# Replacements in a nanobody against a sigma-70 factor

The surface this nanobody covers is helical, with aromatic and aliphatic side chains lying among glutamines and charged residues. It belongs to a sigma-70 family RNA polymerase sigma factor from Acidobacteriota.

Target sequence: MAEQQEDRIAQALKKALAGDHPAFAELVKEHQRMVFSIAYHFVHNRALAEDLAQEVFLQLYQKLSEIQSPAHLVYWLRRVTAHRCIDQSRRLRPEIGLEDAPPQSTMPRLVDPLLHQHLRNGVAALPEKWRAMVILRYQEELDLAEISELLDIPLNTVKSGLQRSLAELRKRLMRKSGGVRYAIF

Starting nanobody: QVQLQESGGGLVQPGGSLRLSCAASGFTFGPATMSWVRQAPGEGREWVSYILSNSSTTYYARSVKGRFTIARDNVKNTLYLLMDSLKSDDTAVYYCARFSLRLGSPEFTFHWGQGTQVTVSS

Computed backbone of the complex, before any changes:
Amino acid sequence: MAEQQEDRIAQALKKALAGDHPAFAELVKEHQRMVFSIAYHFVHNRALAEDLAQEVFLQLYQKLSEIQSPAHLVYWLRRVTAHRCIDQSRRLRPEIGLEDAPPQSTMPRLVDPLLHQHLRNGVAALPEKWRAMVILRYQEELDLAEISELLDIPLNTVKSGLQRSLAELRKRLMRKSGGVRYAIF
Amino acid sequence: QVQLQESGGGLVQPGGSLRLSCAASGFTFGPATMSWVRQAPGEGREWVSYILSNSSTTYYARSVKGRFTIARDNVKNTLYLLMDSLKSDDTAVYYCARFSLRLGSPEFTFHWGQGTQVTVSS
Repeated sequence: MAEQQEDRIAQALKKALAGDHPAFAELVKEHQRMVFSIAYHFVHNRALAEDLAQEVFLQLYQKLSEIQSPAHLVYWLRRVTAHRCIDQSRRLRPEIGLEDAPPQSTMPRLVDPLLHQHLRNGVAALPEKWRAMVILRYQEELDLAEISELLDIPLNTVKSGLQRSLAELRKRLMRKSGGVRYAIF
Repeated sequence: QVQLQESGGGLVQPGGSLRLSCAASGFTFGPATMSWVRQAPGEGREWVSYILSNSSTTYYARSVKGRFTIARDNVKNTLYLLMDSLKSDDTAVYYCARFSLRLGSPEFTFHWGQGTQVTVSS
């Protein structure tokens, strides 16, 4: 199943490079949730996340000839999204608890809705580079070396940033949960 | 129905200026990402500039950066391209384009106008 989907994406990529707009639309359809999810958990604002996603896919359209494979497409999308989110976040402070939640159909499901809310608020309060590391590590399931390469941050800095970010998130979850520990990291 | 109507093209001498306009209807203009794309004779299409809904995020092709300015008027639903220091290489048909992605939608949408001719000739 994953191999057949990757073959379908490779075909769509080839056709889109030849100027086929429906094939480009298929690339967007297959990856838009990933891009939006990274952006939303980063900026904690639906309108901003939609703008960032639109920009990312517009850049993809313009730079499609740089994409070498379906795997490279995913890497490219993650990289551009993360860097745009970091740049945008340097001008904004997250507003914890004031943002409208996106529709459930556009978000990954979590086991506990209250835990999901606490995690989102905690992640949104992290400094922008640490926030990117956490999202890439735990939502996108990248390893430390992949995060280091994607963000242009030294590996030891990624390791220490994640350790400090997790400590901060645990501290916030303990206060919010009345001392109940969550096995989420 | 999405409608994009370009205007403001014409003949101008090198070093001259033009302002292109694009009247938009049939969609909610404010949240849309809007673009200018040009096609010179015998060439492929080139993305000249785009502007996001917030009006502060813009992109310019390297060939026009510093000479062209994209702007939008969300009250009049109008997109502009202010072109200064025009060169013969800027001769092309200029298209207004809308790029829209909405999560939960079955498709992204990409619409083009009919284009307006810009000719820079000495």

All structures and outcomes here are computed rather than measured, with each effect judged by comparing predicted interfaces. Each round alters the working design, meaning the best variant so far. Replacements are always in the binder, whose binding loops are CDR1, CDR2 and CDR3. Numbering runs sequentially along each chain and follows no antibody scheme.

## Round 1: F99H

How does affinity compare if the starting design carries F99H in CDR3?

It is predicted to be far lower, so F99 stays. The phenylalanine rests against target Q54, F57 and L58, whereas the histidine variant cannot be placed reliably. A smaller, more polar ring probably suits this largely hydrophobic patch poorly.

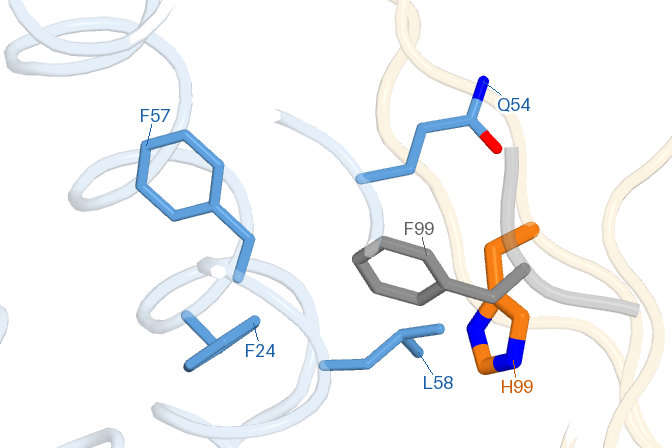
F99H near target F24, Q54, F57 and L58, with the old side chain gray, the new one orange and target residues blue. Dashes in these pictures mark polar contacts in a single prediction; some don't hold up in repeat predictions, and the text doesn't count them.

## Round 2: Y50H

Does Y50H, in CDR2, strengthen or weaken the binder's grip?

It weakens the predicted grip and is set aside. Y50 lies against target E55 and L58. No dependable arrangement emerges with histidine, which may be too small to cover the same surface.

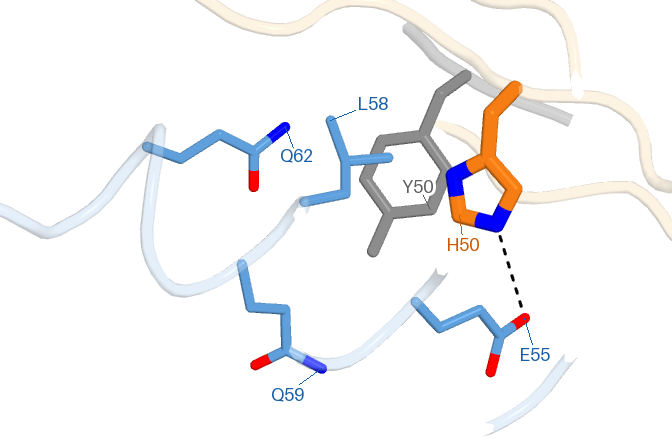
Y50H beside target E55, L58, Q59 and Q62.

## Round 3: P106G+F108V

Does P106G+F108V, in CDR3, make a better binder?

Yes, in the prediction, and both replacements enter the working design. F108 leans on target F24 and A25, while the smaller valine keeps F24. P106 grazes target K29, and glycine also brushes A25, V28 and Q32. Elsewhere, binder L101 gains packing with target Q54, and binder L103 with target E50. A more flexible, less bulky loop may settle more easily, though neither replacement can be credited alone.

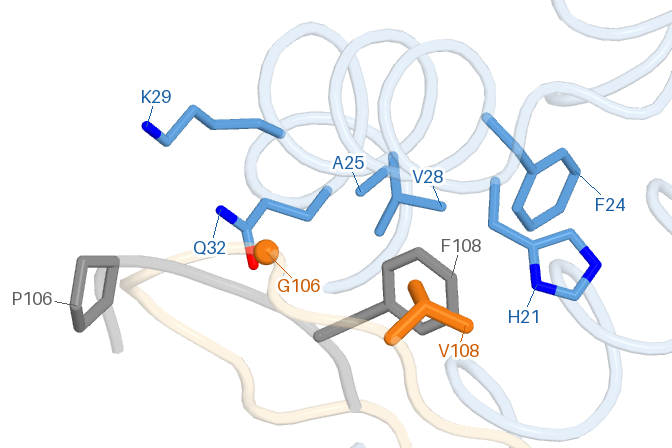
P106G+F108V with target H21, F24, A25, V28, K29 and Q32.

## Round 4: Y50I

What is the expected outcome of Y50I in CDR2?

Binding is likely impaired, and tyrosine remains. In the working design, Y50 hydrogen-bonds to target E55 and Q59 while lying against E55 and L58. Isoleucine keeps only the L58 contact, which suggests that hydrophobic bulk cannot replace the ring and its hydroxyl.

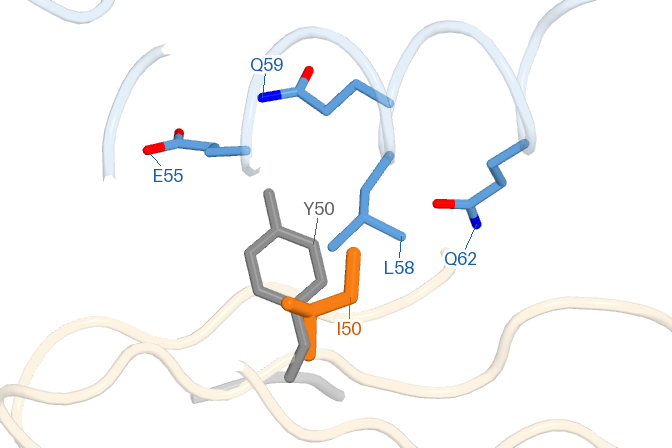
Y50I beside target E55, L58, Q59 and Q62.

## Round 5: S35W

Does S35W, in CDR1, damage binding?

It does: predicted binding suffers badly, so S35 is retained. Serine only grazes target L58, and the tryptophan variant has no trustworthy placement. There is probably too little room for so large a ring.

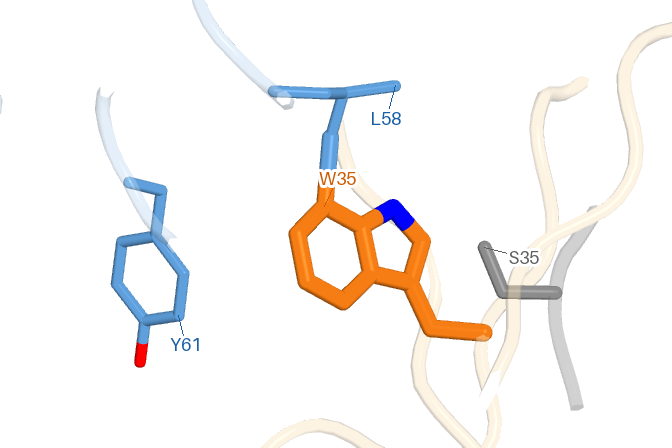
S35W near target L58 and Y61.

## Round 6: S35M+S105D

How does affinity compare with S35M+S105D, in CDR1 and CDR3?

Computed affinity is lower, and the pair is dropped. Methionine turns a light touch on target L58 into packing, while aspartate skims only Q32 where serine skims target K29 and Q32. However, binder W47 loses its packing with L58, and binder Y50 and S53 lose their hydrogen bonds to target Q59 and D51, respectively. These losses may outweigh the gain, but either replacement could be responsible.

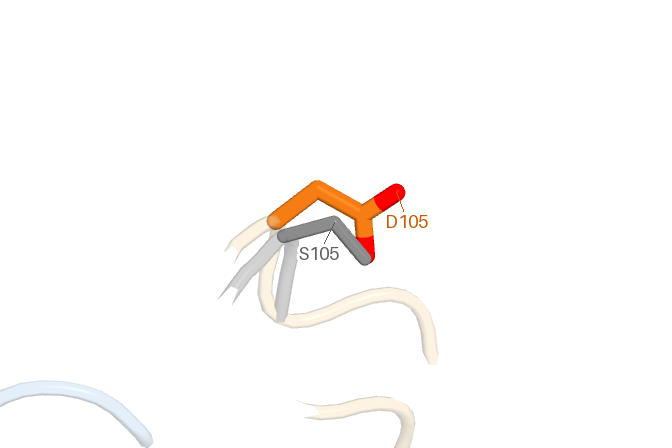
S105D, with the old binder laid onto the new pose.

## Round 7: Y50R+G104K

Does Y50R+G104K, in CDR2 and CDR3, tighten or loosen the grip?

It greatly loosens the modelled grip, and neither replacement is kept. Y50 hydrogen-bonds to target E55 and Q59, and the backbone of binder G104 to target Q32. With long, positively charged side chains at both positions, no convincing complex emerges, so their separate effects are unknown.

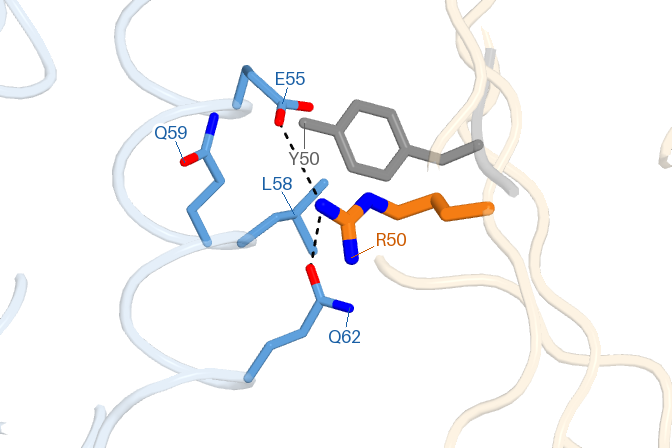
Y50R beside target E55, L58, Q59 and Q62.

## Round 8: S105E

Is the nanobody a better binder with S105E in CDR3?

No, it is predicted to be about the same, and S105 stays. Serine and glutamate both merely brush target K29 and Q32. The added negative charge seems to gain little from the nearby lysine.

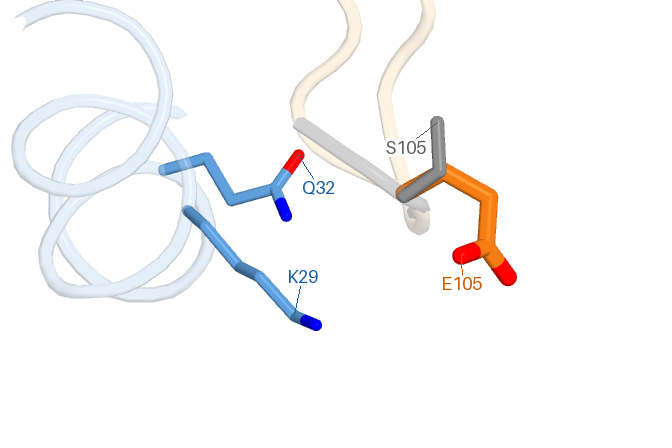
S105E near target K29 and Q32.

## Round 9: L101I

What should be expected from L101I in CDR3?

Binding is predicted to improve, and I101 joins the working design. Leucine sits against target V28, Q54 and F57. Isoleucine keeps V28 and F57, and its backbone hydrogen-bonds to Q54. Binder F99 also reaches target F24, although binder T33 loses its hydrogen bond to Q54. Branching closer to the backbone may seat the loop better while preserving its hydrophobic character.

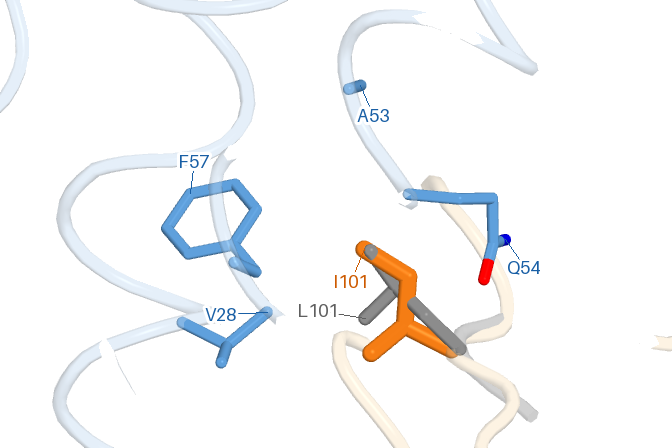
L101I among target V28, A53, Q54 and F57.

## Round 10: S53T

Does S53T, in CDR2, harm binding?

It does not: predicted binding holds steady, and the working design keeps serine. Threonine gives up the hydrogen bond to target D51 and hardly touches that residue. In apparent compensation, binder N54 settles against target A47, hydrogen-bonds to the A47 backbone and uses its own backbone to bond with D51.

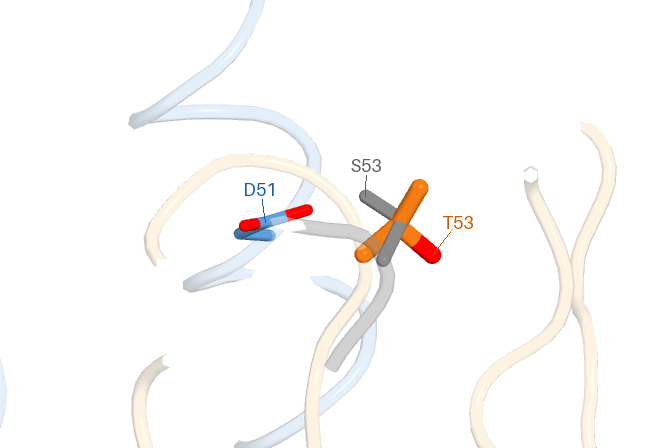
S53T next to target D51.

## Round 11: F99K

How does affinity compare if the only difference is F99K in CDR3?

It is predicted to be much lower, so F99 remains. The ring now lies against target F24, F57 and L58, while the lysine variant finds no reliable fit. Burying a charge among these nonpolar residues is probably costly.

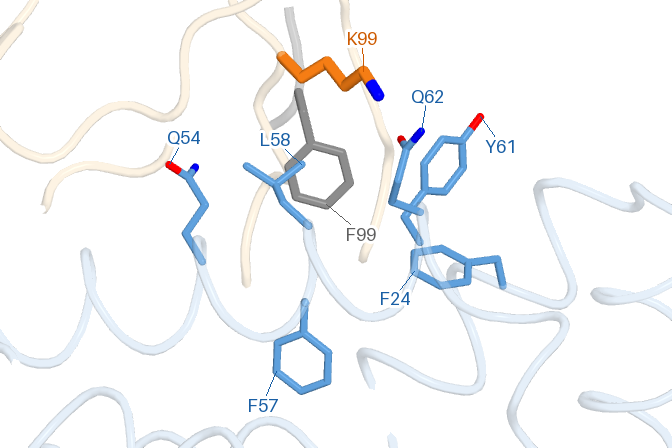
F99K with target F24, Q54, F57, L58, Y61 and Q62.

## Round 12: L52Y+G106I

Does L52Y+G106I, in CDR2 and CDR3, strengthen or weaken the hold?

It sharply weakens the predicted hold, and the pair is discarded. Binder L52 rests on target D51 and E55, while G106 skims target A25, V28, K29 and Q32. The variant's placement is too uncertain to interpret, though extra bulk at either position could crowd the interface.

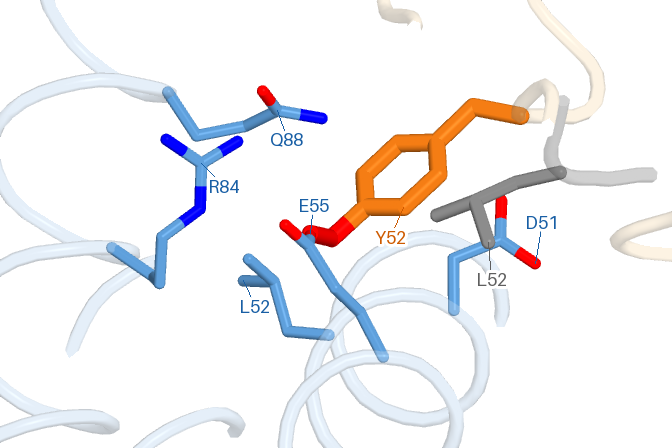
L52Y near target D51, L52, E55, R84 and Q88.

## Round 13: F99I

Does F99I, in CDR3, give a better binder?

No, a far worse one by prediction, and it is not kept. Of the ring's partners, target F24, F57 and L58, isoleucine retains only L58. Binder L103 also loses target F36. Together with histidine and lysine, this suggests that the position needs a side chain that is broad as well as nonpolar.

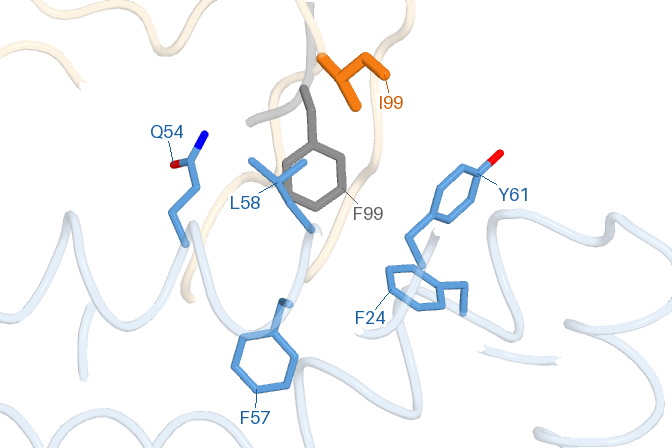
F99I with target F24, Q54, F57, L58 and Y61.

## Round 14: G106Y

What is the expected effect of G106Y in CDR3?

Binding is likely impaired, so glycine stays. Tyrosine presses against target K29, in place of glycine's light contacts with A25, V28, K29 and Q32. Meanwhile binder F99 loses target F24, so the added ring may shift the loop at the expense of hydrophobic packing.

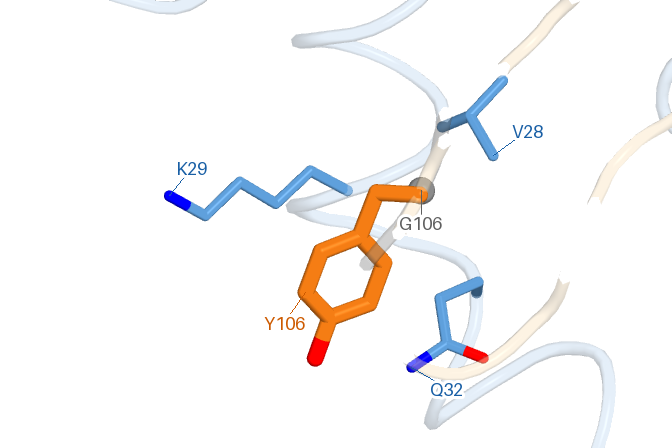
G106Y near target V28, K29 and Q32.

## Round 15: Y50V

Does Y50V, in CDR2, damage binding?

It does, severely in the prediction, and Y50 is retained. Valine still meets target L58 but loses the packing with E55 and the hydrogen bonds to E55 and Q59. Binder L52 also comes away from E55, which may explain why valine fares worse than isoleucine, although the two are tried in different working designs.

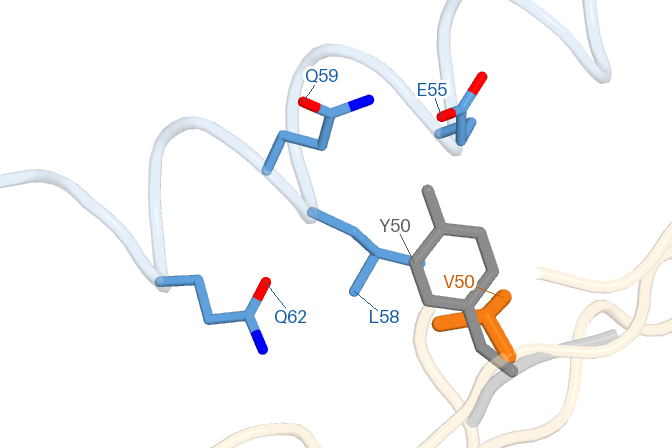
Y50V beside target E55, L58, Q59 and Q62.

## Round 16: S100L

How does affinity compare with S100L in CDR3?

Computed affinity is roughly unchanged, and S100 remains. Leucine, like serine, only grazes target Q54, so its larger nonpolar surface appears to go unused. Binder N54 gains a backbone hydrogen bond to target D51 without evident benefit.

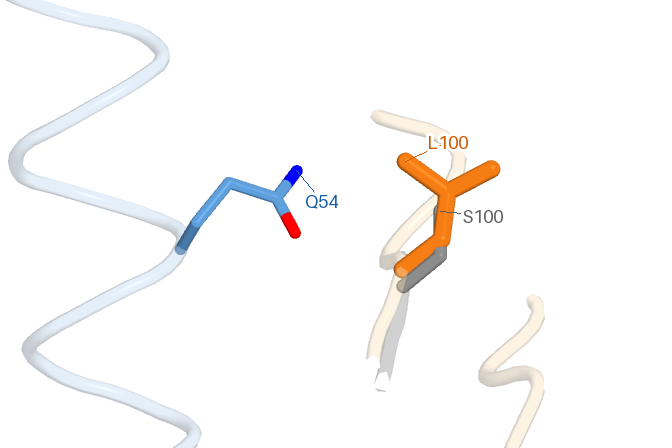
S100L next to target Q54.

## Round 17: F29P

Does F29P, in CDR1, tighten or loosen the grip?

It tightens the predicted grip, and P29 enters the working design. Neither residue makes lasting contact with the target. However, binder P31 now lies against target E50 and Q54, and binder T33 against target L58. Proline restricts the backbone, so it may act indirectly by reshaping CDR1.

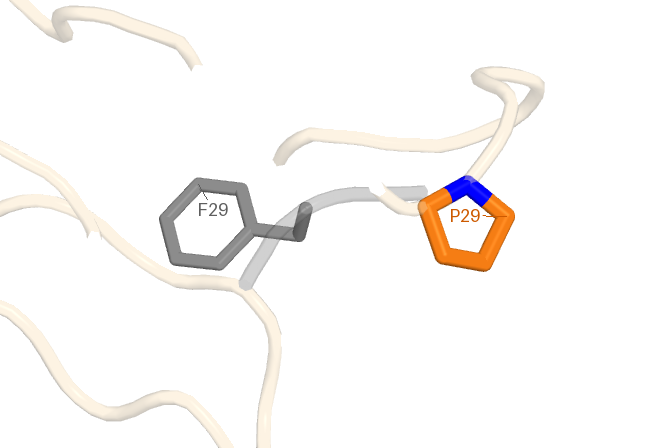
F29P, with the old binder laid onto the new pose.

## Round 18: L52W+S53I

Does L52W+S53I, in CDR2, make a better binder?

No, it is predicted to be much worse, and the pair is left out. Tryptophan keeps leucine's contacts with target D51 and E55, adds target L52 and Q88, and hydrogen-bonds to E55. Isoleucine loses serine's now faint contact with D51. Binder N54 also loses its packing and hydrogen bond with target A47 and its backbone bond to D51. Disturbing that network may cost more than tryptophan adds, though the two replacements cannot be judged separately.

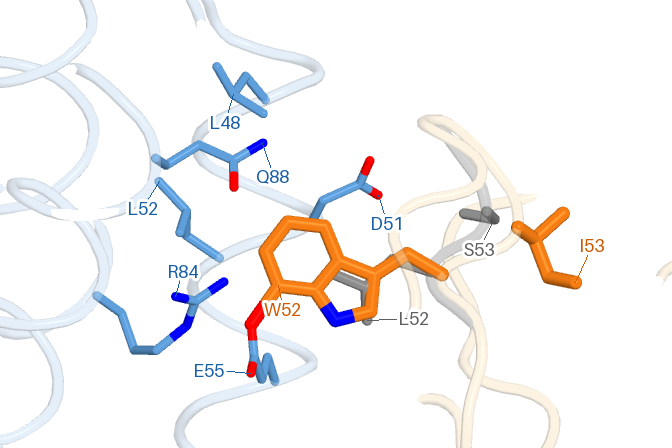
L52W+S53I with target L48, D51, L52, E55, R84 and Q88.

## The design with F29P+L101I+P106G+F108V

The overall best design is: QVQLQESGGGLVQPGGSLRLSCAASGFTPGPATMSWVRQAPGEGREWVSYILSNSSTTYYARSVKGRFTIARDNVKNTLYLLMDSLKSDDTAVYYCARFSIRLGSGEVTFHWGQGTQVTVSS

It is predicted to bind far better than the starting nanobody, and its interface is modelled with moderate confidence.

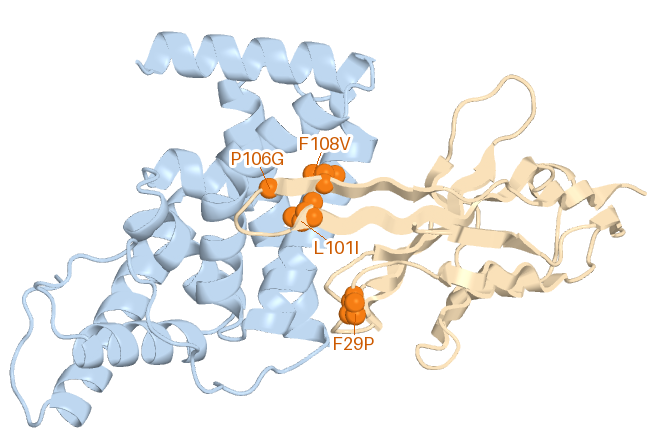
The whole final complex, with the target pale blue, the binder pale orange and side chains that differ from the start as orange spheres.

## What does this target want from a binder?

The predictions favor a hydrophobic CDR3 face. Binder F99 covers target F24, F57 and L58, and none of the alternatives tried approaches phenylalanine. Isoleucine is preferred to leucine at 101, against target V28, Q54 and F57. Around them, binder L103 meets target F36 and E50, binder V108 meets target F24, A25 and V28, and binder F110 and framework W47 share target Y61. Glycine is favored over tyrosine at 106, and the backbone of binder G104 bonds to target Q32.

Along the target's acidic stretch, the predictions favor packing combined with hydrogen bonds. Binder Y50 supplies both, with a ring for target E55 and L58 and a hydroxyl suited to E55 and Q59. Binder L52 covers target D51 and E55, while the small polar N54 and S55 of the binder bond to D51. In CDR1, proline at 29 appears to help its neighbors reach the target.

The predictions argue against polar, charged or smaller side chains at binder position 99, against giving up Y50, and against tryptophan at 35. Large aromatics at 52 also look risky, although they are only tried in pairs. A new contact is no assurance of better predicted binding when established contacts are lost alongside it.